The target, a hydrolase from Actinomycetota: MADFNVPSTALLLMDFQKSIINRFGEAGTELMPKVAAVKKAAEDVGMLVILVRVTFRSGYPEISDNNVRFSGVKTRGLLTEDDPESSFHEALVPNSAQLVVTKNRVSAFHSTSLEQLLNVREIKHLVLAGVATSGCVLSTFIDGSDRDFKISVIEDCCLDADAEITNFLMKRIFAPNATILSSKDFIAGLI

The starting design, a 63-residue minibinder: GADFYRDMGLHEIRDFFDFLHDYKPGSPFNDEDPENAFVIDPSMSIEENLYEAYQDFLEFRAR

The predicted pose of the binder on its target:
């Protein structure tokens, strides 16, 4: 059973946005009840929960032609702030006190207030969940590790284009450097 | 071989997966070219699939 120092732990729920989840089809739909349960359990014990989203202003002033991935986002007109489909998935309705971090790149740390928000609150342990496992989760895991955070990952609250990619990352890349949890074990560890 | 990832640092692992997202389409953000999507061959392990793609990454990086 996991056991958490709640005051020094933050749960990061990354990129659970309507348009992103919808691209995963049924796997995305099946993921969200677990993510919602994790969010509620963390909130019930007073653990810091930060919702992370990737969005861009109209006209994509944050995107350089040099960036291959995000040039594609711009070309396809995805993830603008004014698009209702850029909003958090309905299972994650933020309350008025919810901390939200907006990013314009892959890692939740890149050019955001995340590190400041964590340091002010003396957070030492990050619990990660998000989509895609090989995208924002991997990149945020690496950046968090480089900043000396203890890392846990909730494996059944992460998703990628193929489940074998998530399984590979959990077993071979994350597990040697982090604690891997199920959503059930995360929740049980909060009591 | 299929153990290629064991000698990689975390930043090289990230660079490799960034390459897959950027240049091997099939990510959630690139549905316009499904024929170039990174596709798992079920006759091979995930490690073998990734190792095949890793060879493409090494060629890309060398340019």
């Amino acid at each position: 059973m996991a056991d958490f120092n709640v005051p020094s732990t933050a749960l990061l729920l990354m990129d659970f946005q309507k348009s992103i989840i919808n691209r995963f089809g049924e796997a995305g739909t099946e993921l969200m009840p677990k993510v919602a349960a994790v969010k509620k359990a963390a909130e019930d014990v007073g653990m810091l929960v930060i919702l992370v989203r990737v969005t861009f202003r109209s006209g994509y002033p944050e995107i350089s032609d040099n960036n291959v991935r995000f040039s594609g986002v711009k070309t396809r007109g995805l993830l603008t702030e004014d698009d209702p489909e850029s909003s958090f998935h309905e299972a994650l309705v933020p309350n008025s006190a919810q901390l939200v971090v907006t990013k314009n790149r892959v890692s939740a740390f890149h050019s955001t207030s995340l590190e400041q928000l964590l340091n002010v609150r003396e957070i030492k342990h990050l619990v990660l969940a998000g989509v895609a496992t090989s995208g924002c989760v991997l990149s945020t895991f690496i950046d968090g590790s480089d900043r000396d955070f203890k890392i846990s990952v909730i494996e059944d609250c992460c998703l990628d284009a193929d489940a074998e990619i998530t399984n590979f990352l959990m077993k071979r890349i994350f597990a040697p450097n982090a604690t891997i949890l199920s959503s059930k074990d995360f929740i049980a560890g909060l009591i | 071989g299929a153990d290629f990832y064991r000698d990689m640092g975390l930043h090289e692992i990230r660079d490799f997966f960034d390459f897959l997202h950027d240049y091997k389409p099939g990510s959630p953000f690139n549905d316009e070219d499904p024929e170039n999507a990174f596709v798992i061959d079920p006759s091979m392990s995930i490690e073998e699939n990734l190792y095949e793609a890793y060879q493409d990454f090494l060629e890309f990086r060398a340019r």

The target site is mostly helical. It combines hydrophobic residues (L138, F141, I142, I165, F168, L169, I173) with arginines (R23, R69, R76, R172), acids (D143, D146) and loops carrying S134 and D160. The binder meets it with two helices and their neighbouring loops.

Every structure and binding effect described here is computed, not measured. Each variant edits the current lead, which at first is the starting design.

How would you rate Y5D+L10M+P28E for predicted binding?

Result: Very harmful, most likely. In the current lead, Y5 lies against target F168 and hydrogen-bonds to target R172, L10 covers target F141 and I142, and P28 meets target R23 and F24. The variant cannot be placed reliably on the target, and no single edit can be blamed.

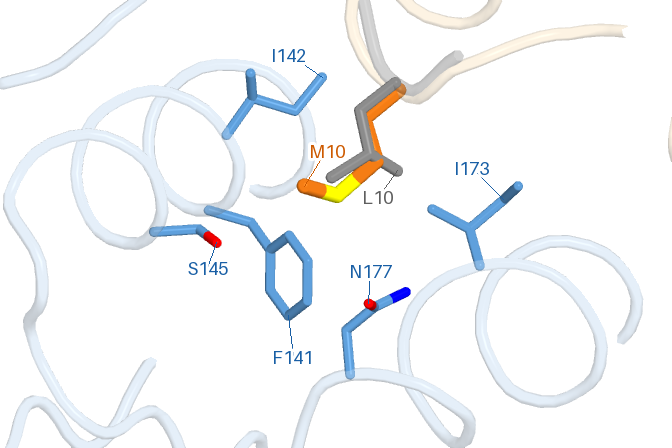
L10M near target F141 and I142, with the old side chain gray, the new one orange and target residues blue. In every panel, a dashed line is a polar contact in that particular model; the text goes by what most predictions agree on, which may be fewer bonds.

Is it true that P28Y would leave predicted binding unaffected?

Result: No, modelled binding rises, and this variant becomes the current lead. The loop proline touches target R23 and F24. Tyrosine gives up the arginine, keeps target F24 and reaches target D160 and A161, hydrogen-bonding to the aspartate. Its long, hydroxyl-tipped side chain probably spans a gap that proline cannot.

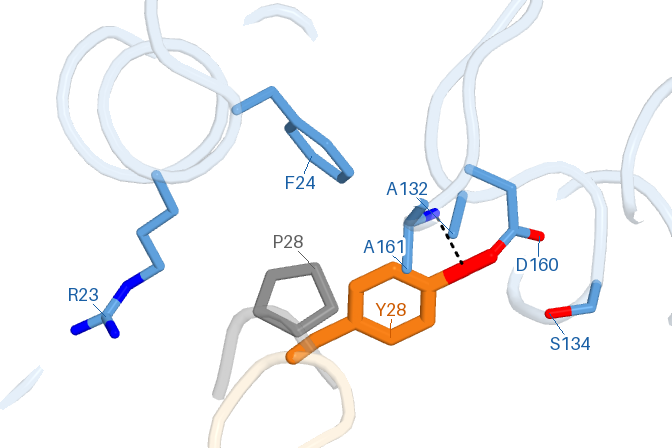
P28Y among target F24, S134, D160 and A161.

May I ask whether H21F is bad news for binding?

Result: Yes, predicted binding falls. In helix 1, H21 rests on target R69 and hydrogen-bonds to target S134. Phenylalanine touches target S134 and I165 but cannot form that bond, a loss that seems to outweigh new contacts between binder Y28 and target R76.

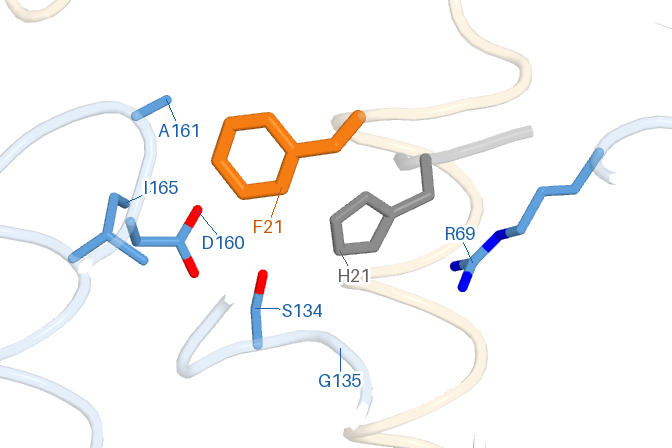
H21F beside target R69, S134 and I165.

If L10I+D22S went into the binder, would the complex be more or less stable?

Result: Much less stable, by prediction. Isoleucine keeps leucine's contacts with target F141 and I142, while serine still touches target V68 but loses the salt bridge to target R69. The binder also shifts. The missing charge or a branched residue within helix 1 could be responsible.

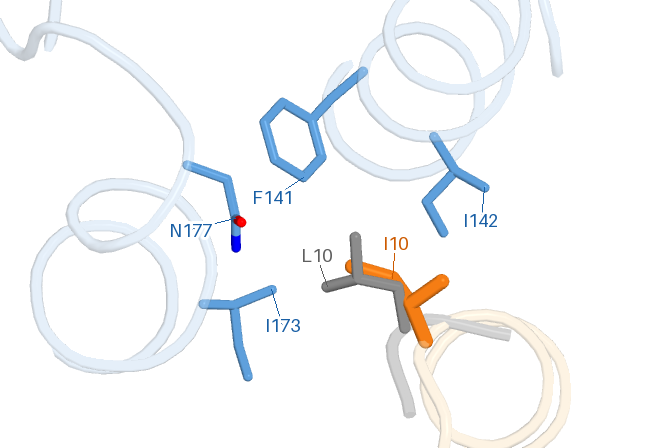
L10I beside target F141, I142 and I173.

Would you expect F17Y+D22E to destabilise the complex?

Result: Yes, severe destabilisation is predicted, with no dependable binding arrangement. Binder F17 normally nestles against target S134, L138, F168 and L169, where an added hydroxyl may be costly to bury. Lengthening binder D22 may also misalign its salt bridge to target R69.

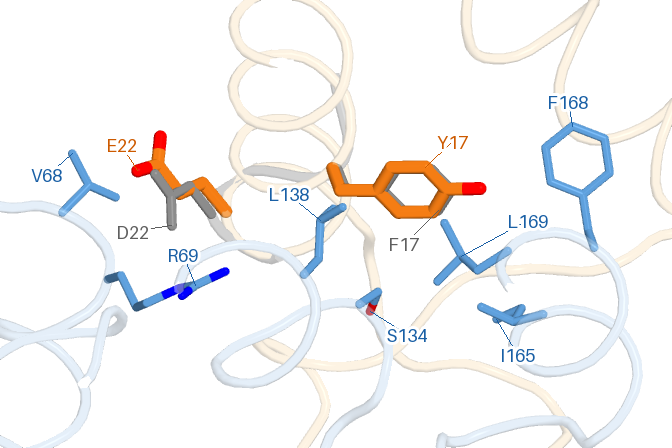
F17Y+D22E with target V68, R69, L138 and F168.

Quick question: does F29M+N30R+I40V make the binder bind better?

Result: Yes, predicted binding goes up, and all three loop edits enter the current lead. Methionine lies against target R23 and R76, replacing a backbone hydrogen bond to the latter. Position 30 loses its faint touch on target R76, and valine preserves the contact with target D162. Binder Y28 gains a hydrogen bond to target S134, which may help, but no edit can be credited alone.

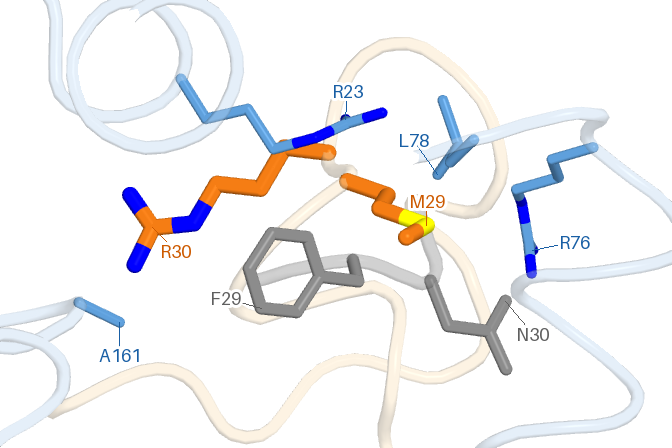
F29M+N30R near target R23 and R76, with the old binder laid onto the new pose.

How would you rate E47D+L50D as a change to binding?

Result: Very harmful in the prediction, which finds no convincing fit. In helix 2, E47 and L50 both cover target F168, and E47 pairs with target R172. Shortening the acid may strain that pairing, while D50 would put charge against an aromatic surface.

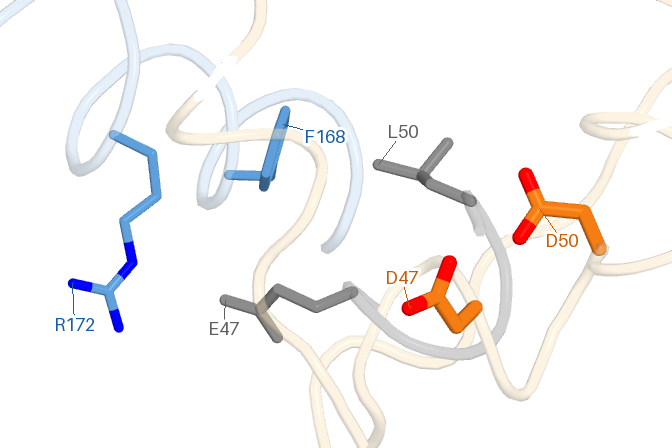
E47D+L50D near target F168 and R172, overlaid on the earlier pose.

Is it true that Y23E+M29F would leave binding unaffected?

Result: No, computed binding rises, making this the current lead. Glutamate only grazes target V68, where tyrosine sat snugly. The restored phenylalanine keeps methionine's contacts with target R23 and R76 and adds target L78. A flat ring plausibly suits this arginine and leucine surface, though either edit could supply the gain.

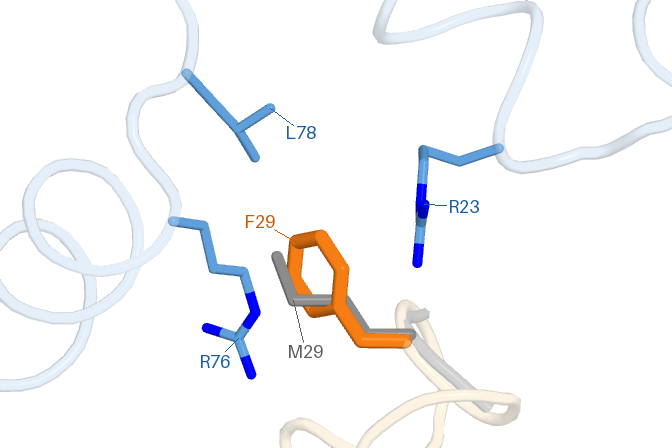
M29F beside target R23, R76 and L78.

May I ask whether D18E+F29Y+L50V is bad news for binding?

Result: Yes, very bad news for predicted binding. Binder positions 18 and 22 both lose their salt bridges to target R69, suggesting that acid length matters here. Tyrosine at 29 loses target L78, while valine at 50 still reaches target F168.

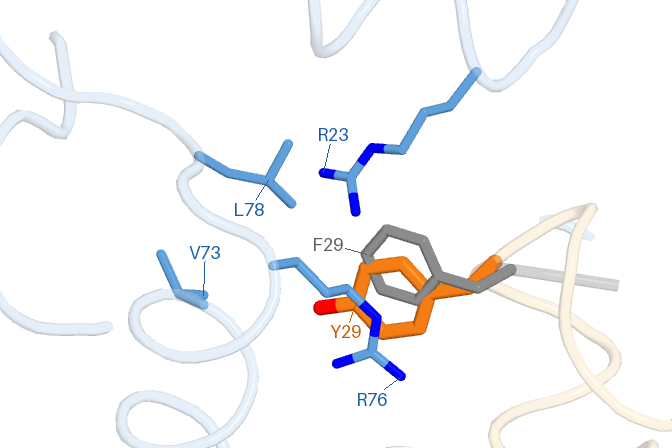
F29Y among target R23, V73, R76 and L78.

With Y5K+L10I+E47D, would the complex be more or less stable?

Result: Far less stable in the model, with no trustworthy placement. Binder Y5 and E47 normally share target F168 and R172, and L10 sits on target F141 and I142. Lysine may repel the arginine just as the shorter acid becomes less able to reach it.

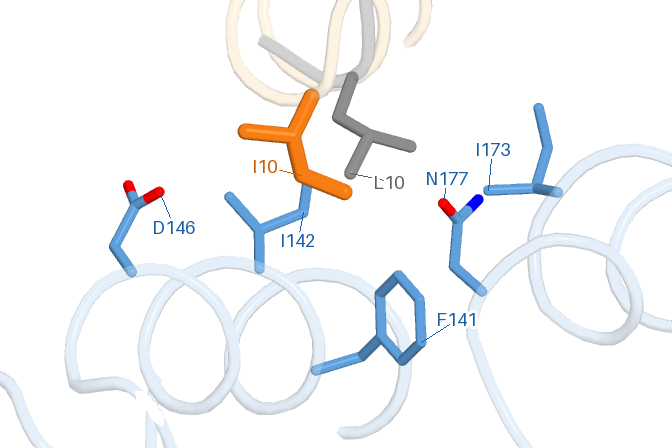
L10I near target F141, I142 and D146.

Would you expect H21Y+S27D+D31H to destabilise the complex?

Result: Yes, predicted stability drops sharply. Position 21 loses its hydrogen bond to target S134, and position 31 its salt bridge to target R23. Position 27 merely brushes target R23 and R76 instead of target A161. Binder Y28 also loses its hydrogen bonds, so the damage appears to spread through the polar network.

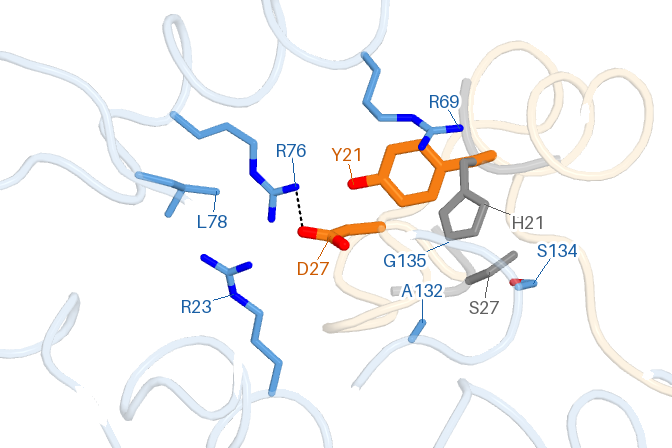
H21Y+S27D with target R23, R69, R76 and S134.

Quick question: does E32D+E47T improve binding?

Result: No, it is predicted to bind worse. Binder E32 pairs with target R23 and R76, whereas aspartate holds only the latter. Threonine at 47 loses the salt bridge to target R172 and scarcely meets target F168. Glutamate's reach seems useful, even though binder D31 picks up target R76 in this variant.

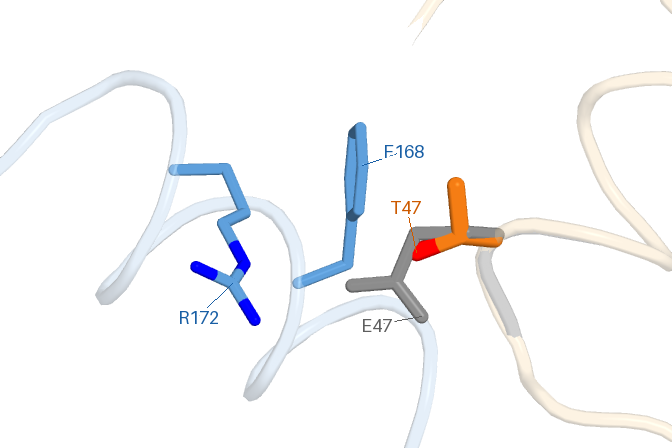
E47T beside target F168 and R172.

How would you rate F29L for predicted binding?

Result: Harmful, most likely. Leucine retains target R76 but lets go of target R23 and L78, and binder Y28 slips off target F24. This lone edit suggests that the ring's breadth matters beyond simple hydrophobicity.

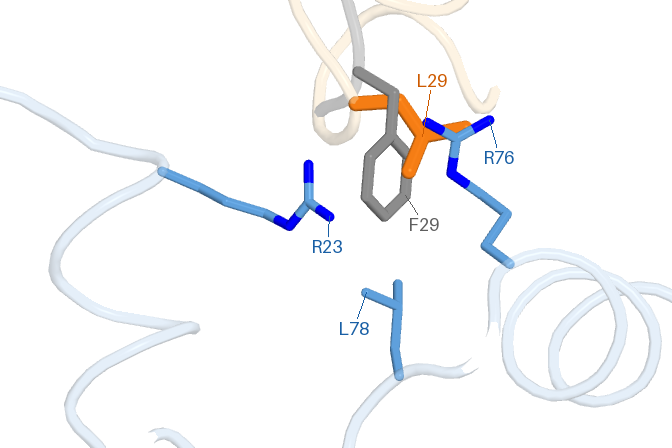
F29L beside target R23, R76 and L78.

Is it true that F17W+E32L would leave binding unaffected?

Result: No, predicted binding drops steeply, and the binder's position becomes uncertain. Tryptophan may be too bulky for phenylalanine's place by target L138 and L169, while leucine cannot replace the salt bridges from binder E32 to target R23 and R76.

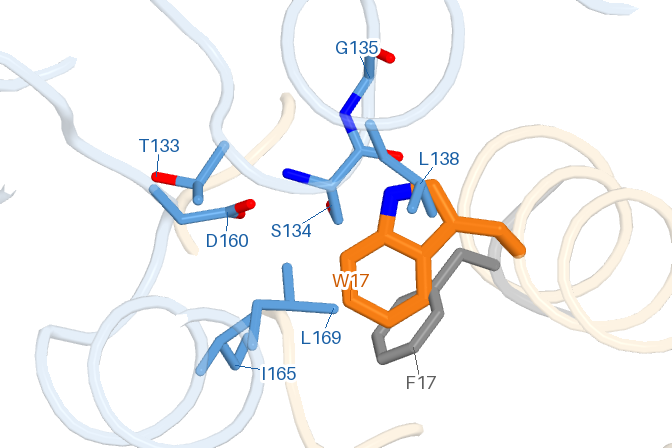
F17W near target S134, L138 and L169, overlaid on the earlier pose.

May I ask whether H11D+F17A+H21F is bad news for binding?

Result: Yes, a large loss is predicted, with no reliable complex. Binder H11 normally hydrogen-bonds to target D146, which aspartate would probably repel. Alanine removes the ring lying on target L138 and F168, and phenylalanine at 21 cannot hydrogen-bond to target S134.

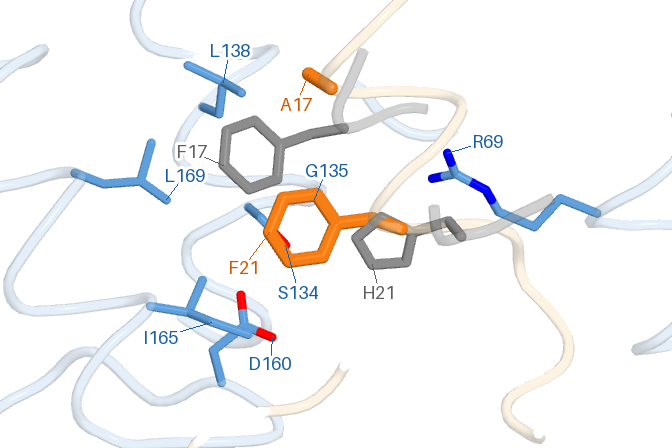
F17A+H21F near target R69, S134 and L138, overlaid on the earlier pose.

If Y5F went into the binder, would the complex be more or less stable?

Result: Less stable, by prediction. Either ring sits against target F168 and R172, so the contacts do not explain why the hydroxyl is preferred.

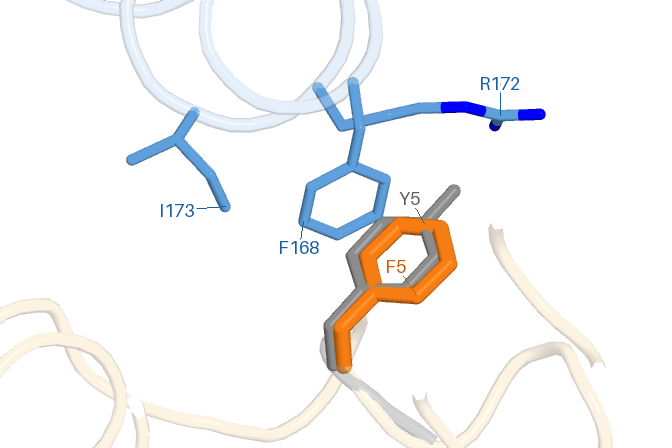
Y5F beside target F168, R172 and I173.

Would you expect Y5W+H11V+I46Q to destabilise the complex?

Result: Yes, the modelled complex is greatly destabilised. Tryptophan keeps target F168 and R172, and glutamine keeps target E164 and F168, but valine loses histidine's hold on target I142 and D146. That loss may contribute, as may setting a polar amide against the target's aromatic ring.

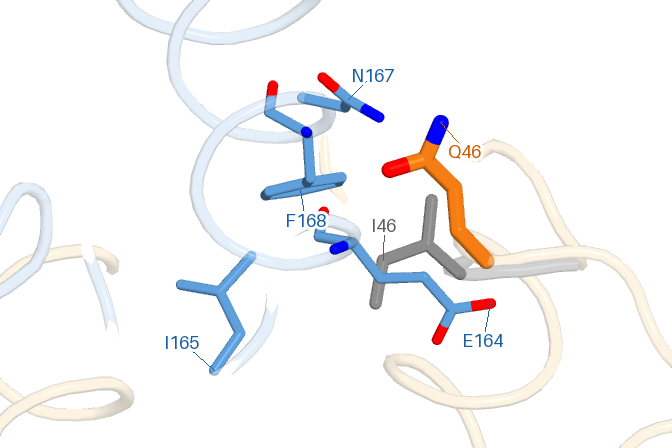
I46Q near target E164, I165 and F168.

Quick question: does I13L+R14N+E32K improve binding?

Result: No, predicted binding is far worse, with no credible docking. Binder I13 normally touches target I173, and R14 lies along target S139 and I142 while pairing with target D143. Asparagine removes that charge, and lysine at 32 probably repels target R23 and R76.

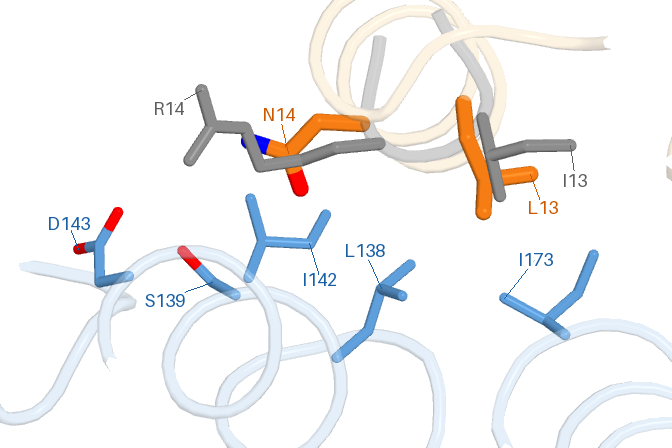
I13L+R14N near target I142, D143 and I173, overlaid on the earlier pose.

The best design overall carries Y23E+P28Y+N30R+I40V, with F29 restored, and is predicted to bind far better than the start.

Its sequence: GADFYRDMGLHEIRDFFDFLHDEKPGSYFRDEDPENAFVVDPSMSIEENLYEAYQDFLEFRAR

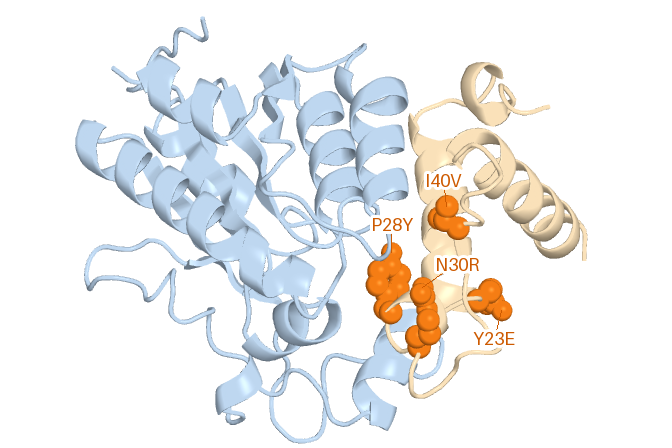
The final complex, with the target pale blue, the binder pale orange and side chains that differ from the start as orange spheres.

For this target, the predictions favour a hydrophobic binder face bordered by well-matched polar groups. On helix 1, L10, I13 and F17 cover the target patch around L138, I142 and I173. Around them, binder H11 meets target D146, R14 meets target D143, H21 hydrogen-bonds to target S134, and the short acids D18 and D22 hold target R69. Binder Y5, I46, E47 and L50 surround target F168, with the glutamate reaching target R172. In the binder's central loop, the favoured set is tyrosine at 28 for target S134 and D160, phenylalanine at 29 for target R23, R76 and L78, and acids at 31 and 32 for those arginines.

Single edits give the clearest guidance: the predictions prefer tyrosine to proline at binder position 28, and disfavour phenylalanine at 5 or 21 and leucine at 29. Combined edits suggest, less certainly, avoiding a resized F17, shortened, lengthened or missing salt-bridge partners, polar replacements for I46 or L50, and positive charge at binder positions 5 or 32.